# Side-chain edits in a nanobody against a DUF4287 protein

The starting design is a 117-residue nanobody (VHH) modelled against a DUF4287 domain-containing protein from Alphaproteobacteria. Its three binding loops, CDR1 to CDR3, lie across a patch of target helices and their adjoining turns. All structures and binding effects described here come from computation rather than measurement.

Target sequence: MSFQAYLDTIQAKTGLDADALKAGADAAGLAIGGVLKPDVKAGQVVAWGKDELGLGHGHAMAVYALLSGQRKPGD

Starting design: EVQLVESGGGLVQPGRSLTLSCAASGSIPLPYVSGWYRQAPGKQRELVAAIKFSTTEYADSVKGRFTISRDNAKNSIYLQMNSLRPEDTALYYCARILYSSGEPDYWGQGTQVTVSS

Modelled complex:
């Protein structure tokens, strides 16, 4: 499954595309300008995805991959 | 599946207040980008208020009178409507709003608000 397919599923579930996920992370105090703060661990982003966005583990990991810059839309 | 259910509409006199509620149900949690629209007879549906994470937006005609809020624990959004006027008479709809396009992709059934003497 492509990374874009993970993002598509996240949007279907939450209404949030990649830009919205970055804005949400800013609002949650995890990021500044869509870039994760230096002290934010992967586990915090995954927990945010599970607890606040209602995502399963794999999709919460995809949110981390996006916000950490490891993956980008279209991958 | 997402379902949006509005409540709190009714008939009220001018100058009075109403609180509308919208609960999101189904397999996904509360939409983080959502809002209230209304449609008066013979008019197009218009945005009344939107919430986008920590920010709010209002139509000029309702600024200072209406307040949108969100309660994550209850998976709900609200519209507090104060100083109601006859021109606020409409069907009020809750909607999930796509962040980047600003377009709604899910609507509730609507709740009628009628402001009349």
């Amino acid at each position: 499954m492509s990374f874009q397919a993970y993002l598509d599923t996240i949007q279907a579930k939450t209404g949030l595309d990649a830009d919205a996920l970055k804005a949400g992370a800013d609002a949650a105090g995890l990021a500044i300008g869509g870039v994760l703060k230096p002290d934010v661990k992967a586990g915090q982003v995954v927990a945010w995805g599970k607890d606040e966005l209602g995502l399963g583990h794999g999709h919460a990991m995809a949110v981390y991959a996006l916000l950490s810059g490891q993956r980008k839309p279209g991958d | 599946e997402v379902q949006l259910v509005e409540s709190g509409g009714g008939l009220v006199q001018p100058g009075r207040s109403l609180t509308l509620s919208c609960a999101a149900s189904g397999s996904i949690p509360l939409p983080y980008v959502s809002g209230w629209y209304r449609q008066a007879p013979g008019k197009q549906r218009e945005l009344v208020a939107a919430i986008k994470f920590s920010t709010t937006e209002y139509a000029d005609s309702v600024k200072g009178r209406f307040t949108i809020s969100r309660d994550n624990a209850k998976n709900s959004i609200y519209l507090q409507m104060n100083s109601l006027r006859p021109e606020d008479t409409a069907l009020y709809y809750c909607a999930r709003i796509l962040y980047s396009s600003g377009e709604p992709d899910y609507w509730g059934q609507g709740t009628q608000v009628t402001v009349s003497s």

Residues are numbered sequentially along each chain, without an antibody numbering scheme. In CDR1, binder Pro29 rests against target Leu53 and Gly54, while binder Tyr32 lies against Glu52 and Leu53 and hydrogen-bonds to the glutamate. In CDR2, Phe53 covers a nonpolar patch formed by target Leu16, Ala23, Gly24 and Ala27. In CDR3, Arg96 meets target Thr14 and Gly15, Tyr99 lies along target Asp19, Ala20 and Ala23, and Ser100 hydrogen-bonds to target Asp17.

## Trial 1: Pro29→Thr

The Pro29→Thr mutant looks like a step backward in predicted binding. Proline's rigid ring, which touches target Leu53 and Gly54, gives way to a more flexible residue able to donate hydrogen bonds. The variant cannot be placed reliably on the target, so whether threonine finds partners is unknown.

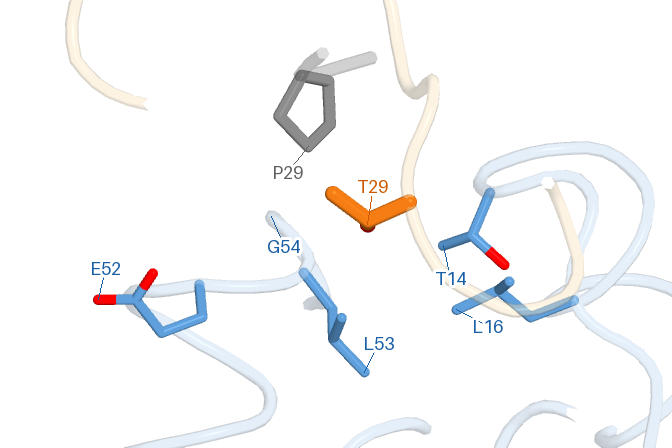
Pro29→Thr overlaid on the earlier pose near target Leu53 and Gly54, with the old side chain gray, the new one orange and target residues blue. These views use one predicted model apiece and draw its polar contacts as dashes; the text follows the consensus of the predictions, so the two can differ.

## Trial 2: Pro29→Thr + Ser34→Ala

The Pro29→Thr + Ser34→Ala variant's computed grip is looser than that of the start. Binder Ser34 has no stable target contact, so the only contacting residue replaced is again the proline. No dependable arrangement emerges to show what alanine contributes.

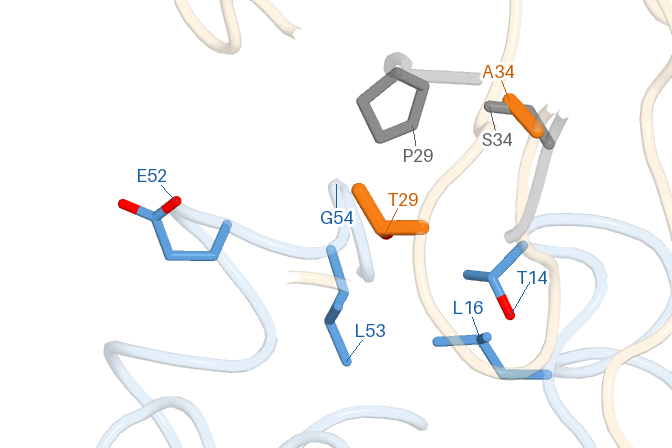
Pro29→Thr + Ser34→Ala overlaid on the earlier pose, with target Glu52, Leu53 and Gly54.

## Trial 3: Pro29→Thr + Lys52→Ile

Once Pro29→Thr + Lys52→Ile is introduced, the nanobody is predicted to bind more weakly. The second edit removes a positive charge from a CDR2 position with no lasting target contact. The binding mode is uncertain, and isoleucine does not make up for replacing the proline.

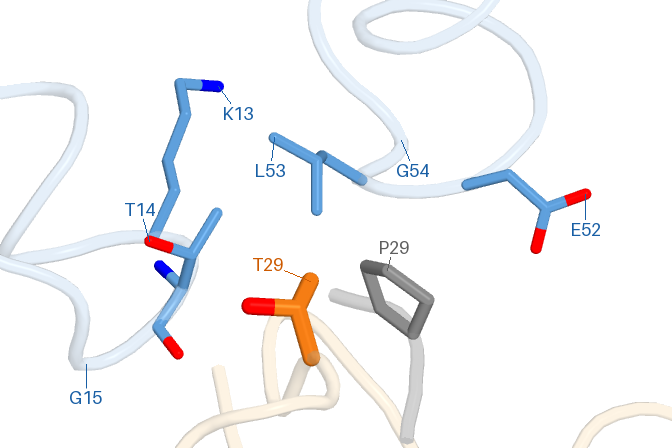
Pro29→Thr superposed on the earlier pose, between target Lys13 to Gly15 and Glu52 to Gly54.

## Trial 4: Tyr32→Ala

In the Tyr32→Ala variant, the modelled hold on the target is weaker. Alanine has neither the hydroxyl to bond with target Glu52 nor the ring to cover Leu53. That loss may matter in this background, although the variant's placement is too uncertain to confirm it.

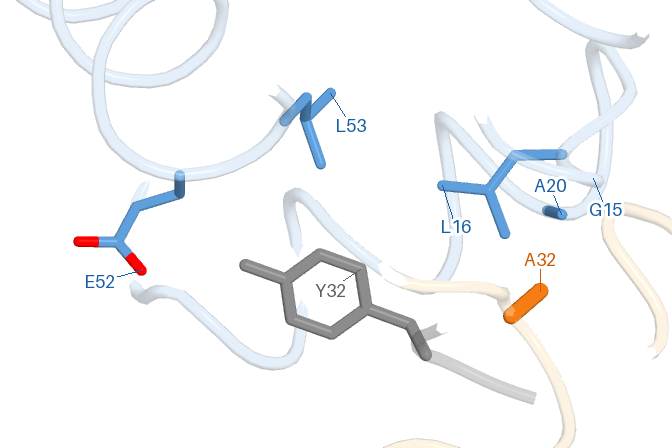
Tyr32→Ala overlaid on the earlier pose beside target Glu52 and Leu53.

## Trial 5: Pro29→Gly + Arg96→Tyr

The Pro29→Gly + Arg96→Tyr mutant is predicted to be a setback. Glycine removes the ring beside target Leu53 and Gly54, while tyrosine puts a stiff, neutral group where a flexible cation meets target Thr14 and Gly15. The complex is poorly defined and neither edit can be blamed alone. The start remains the best design so far.

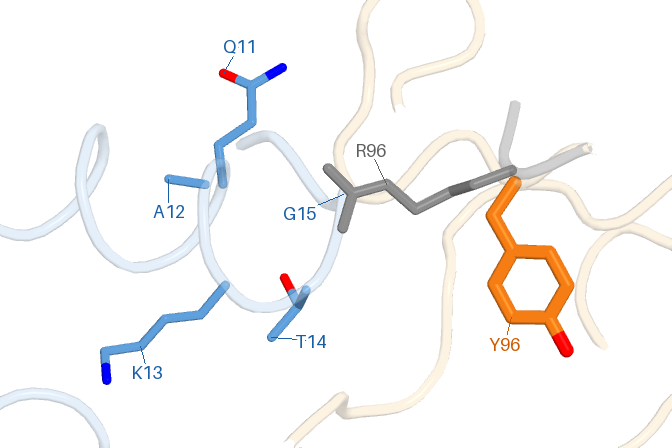
Arg96→Tyr superposed on the earlier pose beside target Gln11 to Gly15.

## Trial 6: Pro29→Thr + Tyr32→Ala

The Pro29→Thr + Tyr32→Ala variant's predicted grip is far tighter than before. Binder Thr29 forms a backbone-to-backbone hydrogen bond with target Lys13, makes further hydrogen bonds to the backbones of Lys13 and Leu53, and rests against Lys13 and Gly54. Proline, lacking both an amide hydrogen and a hydroxyl, cannot provide this bridge. Binder Ala32 keeps no stable target contact.

Each edit is unfavorable alone, so the benefit belongs to the pair. One plausible reading is that removing the bulky tyrosine lets CDR1 settle where threonine can reach its partners. Both edits are carried forward.

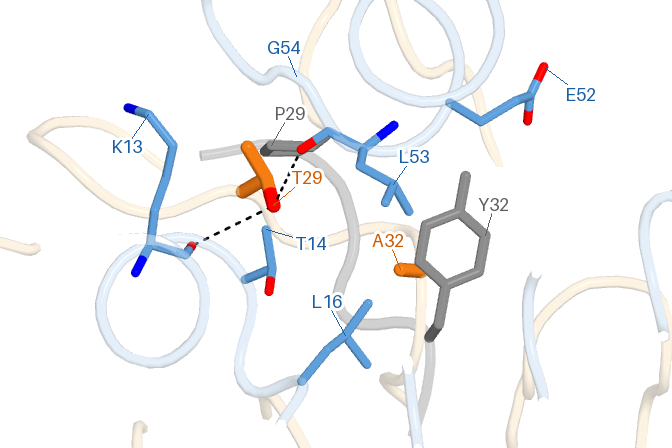
Pro29→Thr + Tyr32→Ala with target Lys13, Glu52, Leu53 and Gly54.

## Trial 7: Phe53→Met

With Phe53→Met introduced, expected binding becomes far weaker than in the best design so far, and no reliable placement is found. Methionine is nonpolar but flexible, and probably cannot match the flat face that phenylalanine presents to target Leu16, Ala23, Gly24 and Ala27.

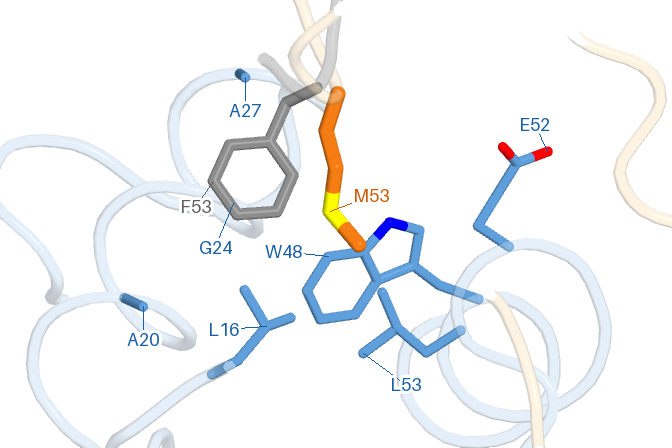
Phe53→Met overlaid on the earlier pose near target Leu16, Gly24 and Ala27.

## Trial 8: Phe53→Tyr

In the Phe53→Tyr variant, the computed hold is much weaker. Tyrosine keeps the ring and adds only a hydroxyl, so aromatic character is not sufficient. Its contacts are unresolved, but the hydroxyl may crowd the nonpolar patch or become buried without a partner.

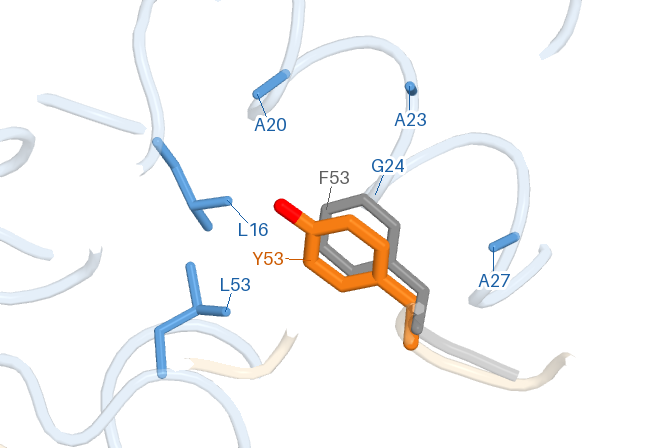
Phe53→Tyr superposed on the earlier pose near target Leu16, Ala23, Gly24 and Ala27.

## Trial 9: Phe53→Lys

The Phe53→Lys mutant looks like a large step backward in predicted affinity, with no well-defined complex. Lysine both removes the ring and brings a charge to a nonpolar surface. Together, the three replacements suggest that the patch selects for shape as well as hydrophobicity, and binder Phe53 stays.

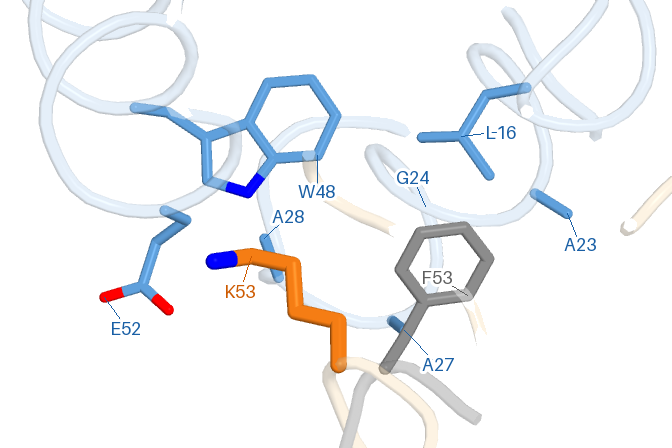
Phe53→Lys overlaid on the earlier pose near target Leu16, Ala23, Gly24 and Ala27.

## Trial 10: Ser100→Arg

The Ser100→Arg variant's modelled grip is looser. Serine's hydrogen bond to target Asp17 is exchanged for a salt bridge to Asp19. Although the charges are complementary, the ion pair may not repay the cost of stripping away water and ordering a long side chain. Serine is retained.

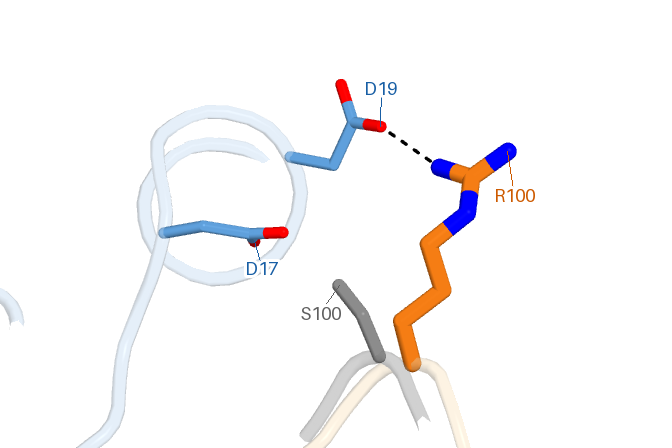
Ser100→Arg with target Asp17 and Asp19.

## Trial 11: Lys52→Ile + Leu98→Val

Once Lys52→Ile + Leu98→Val is introduced, the nanobody is predicted to bind more tightly. Binder position 52 has no stable target contact before or after, and Val98 only grazes target Gly15, against which leucine sat.

Elsewhere, binder Tyr99 gains a backbone-to-backbone hydrogen bond with target Gly15. Binder Thr29 gains contact with target Thr14 and Leu53, while losing its packing against Lys13 and a hydrogen bond to that residue's backbone. The shorter valine may let CDR3 approach more closely, but the edits are not separated here. Both are carried forward.

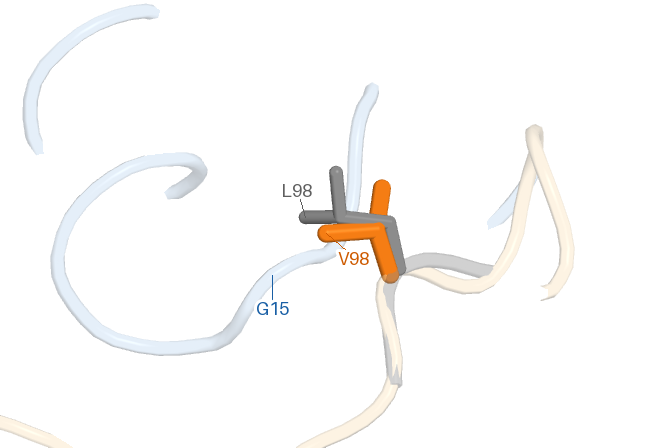
Leu98→Val beside target Gly15.

## Trial 12: Thr29→Ser + Ser100→Arg

In the Thr29→Ser + Ser100→Arg variant, the expected hold is weaker. Binder Ser29 preserves the hydrogen bonds to the backbones of target Lys13 and Leu53 but, lacking threonine's methyl group, no longer nestles against Leu53. Binder Arg100 replaces the hydrogen bond to target Asp17 with a salt bridge. Arginine was already unfavorable in trial 10, so the decline cannot be assigned to the missing methyl.

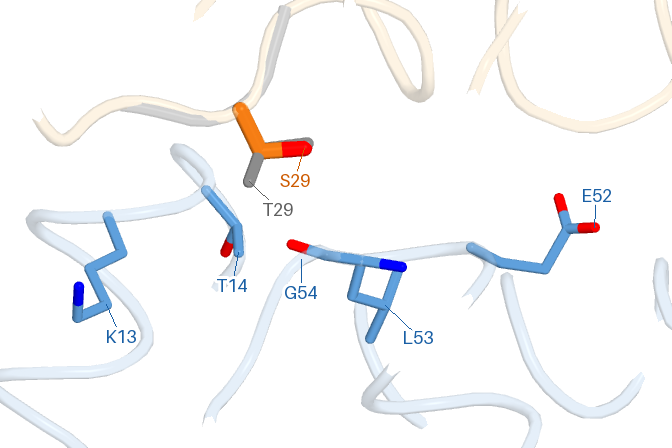
Thr29→Ser with target Lys13, Thr14 and Leu53.

## Trial 13: Ser34→Ala

The Ser34→Ala mutant looks like an improvement in computed binding. Neither residue steadily touches the target, so the effect is presumably indirect, perhaps through packing at the base of CDR1. Binder Thr29 regains its additional hydrogen bond to the target Lys13 backbone and meets Gly54, while framework Arg70 bonds to the backbone of target Glu52. The Thr29 contact with target Thr14 and the Tyr99 bond to target Gly15 are lost. The edit joins the best design so far.

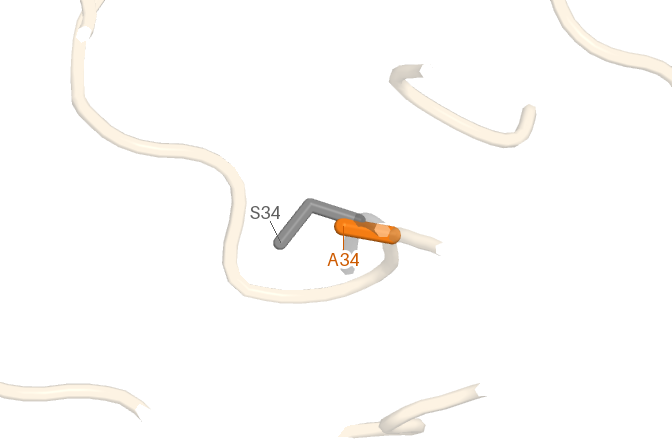
Ser34→Ala, with no target residue near enough to be drawn.

## Trial 14: Val98→Ala + Tyr99→His

The Val98→Ala + Tyr99→His variant's predicted grip is far looser, and the nanobody sits differently. Binder Ala98 loses valine's slight contact with target Gly15. Whereas binder Tyr99 covered target Ala20 and Ala23, His99 lies against Met1, Tyr6 and Thr9, with hydrogen bonds involving target Ala5, Thr9 and His59. The smaller, more polar ring may suit the alanine surface poorly, though either edit could drive the shift.

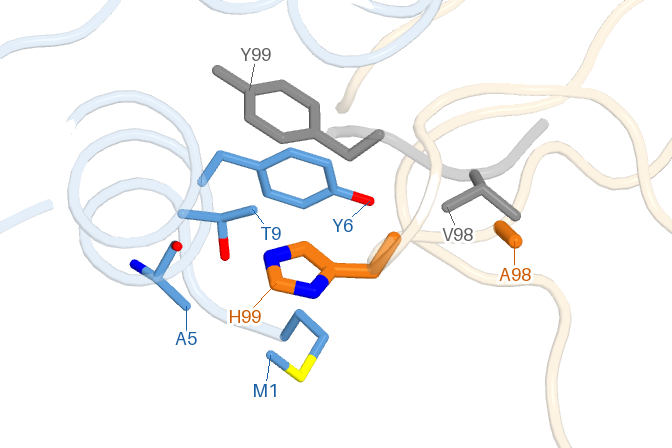
Val98→Ala + Tyr99→His near target Met1, Ala5, Tyr6 and Thr9, with the earlier binder overlaid on the variant's pose.

## Trial 15: Phe53→Tyr + Ser100→Glu

With Phe53→Tyr + Ser100→Glu in place, modelled binding becomes far weaker and the arrangement is uncertain. Tyrosine again brings a hydroxyl to the nonpolar patch, which trial 8 suggests could suffice. Glutamate may also be repelled by target Asp17, which serine only brushes in the best design so far.

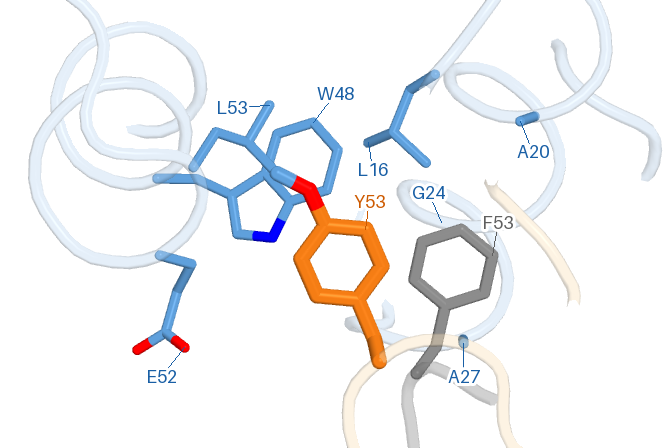
Phe53→Tyr with target Leu16, Ala20, Gly24 and Ala27.

## Trial 16: Ile28→Gln + Val33→Phe

In the Ile28→Gln + Val33→Phe variant, the computed hold is much weaker. Binder Ile28 makes only glancing contact with target Ala12 and Lys13, as binder Val33 does with Leu16, and their replacements cannot be located reliably. Such light contacts do not explain so large a decline, although added polarity or bulk could disturb CDR1.

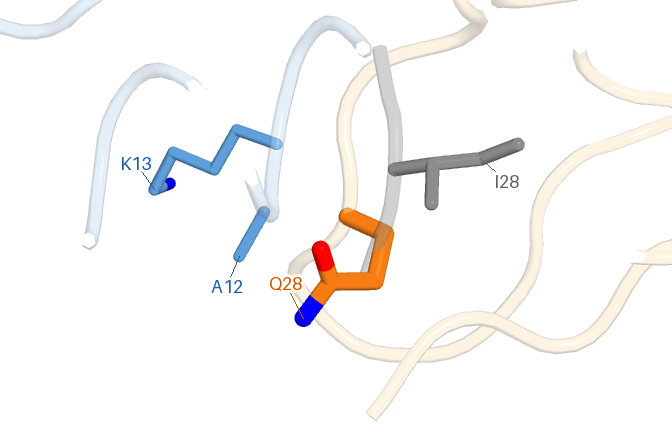
Ile28→Gln beside target Ala12 and Lys13.

## Trial 17: Ser27→Glu + Thr29→Tyr

The Ser27→Glu + Thr29→Tyr mutant looks about level in predicted binding. Binder Glu27, like serine, only skims target Lys13. Binder Tyr29 keeps the backbone-to-backbone bond with Lys13, spreads over target Lys13, Thr14 and Glu52 to Gly54, and bonds to the Glu52 backbone in place of threonine's other hydrogen bonds.

Losses elsewhere may offset this broader coverage: binder Arg70 gives up its bond to that same backbone, and binder Asn72 and Arg96 lose packing against target Glu52 and Gly15, respectively. Neither edit is kept.

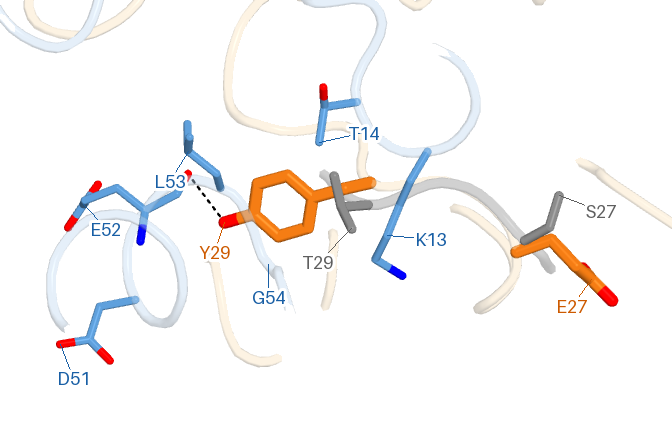
Ser27→Glu + Thr29→Tyr with target Lys13, Thr14 and Asp51 to Gly54.

## The design with Pro29→Thr + Tyr32→Ala + Ser34→Ala + Lys52→Ile + Leu98→Val

The best design overall is that of trial 13, which has a confidently modelled interface and is predicted to bind far better than the start.

Final design: EVQLVESGGGLVQPGRSLTLSCAASGSITLPAVAGWYRQAPGKQRELVAAIIFSTTEYADSVKGRFTISRDNAKNSIYLQMNSLRPEDTALYYCARIVYSSGEPDYWGQGTQVTVSS

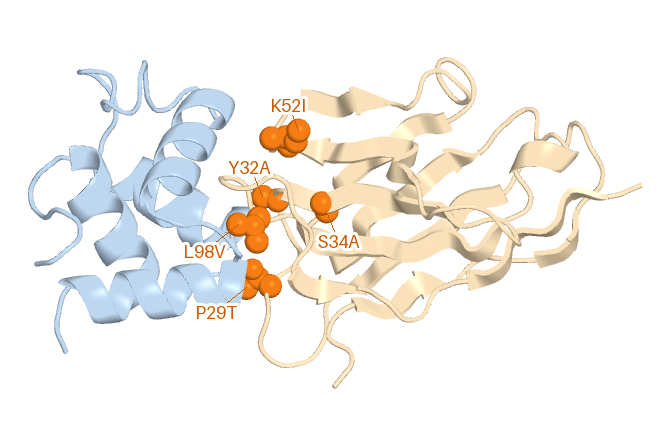
The whole final complex, with the target pale blue, the binder pale orange and side chains that differ from the start as orange spheres.

The predictions favor phenylalanine at binder position 53, covering target Leu16, Ala23, Gly24 and Ala27, with binder Tyr99 alongside on target Ala20 and Ala23. They favor threonine at binder position 29 to bridge the backbones of target Lys13 and Leu53, provided that binder position 32 is trimmed to alanine. Tyr29 is comparable when paired with Glu27.

Polar side chains complete the interface. Binder Arg96 bonds to the backbone of target Ala12 and lies over Thr14 and Gly15. In the framework, Arg70 forms a salt bridge with target Glu52 and bonds to its backbone, while Asn72 bonds to the backbone of target Asp51. With little or no direct contact, binder Ala34 and the pair Ile52 and Val98 are also preferred.

The predictions disfavor flexible, hydroxyl-bearing or charged replacements for binder Phe53, and arginine at position 100 despite its salt bridge. They also count against shrinking binder positions 98 and 99 together, and against combining a polar residue at 28 with a bulky one at 33.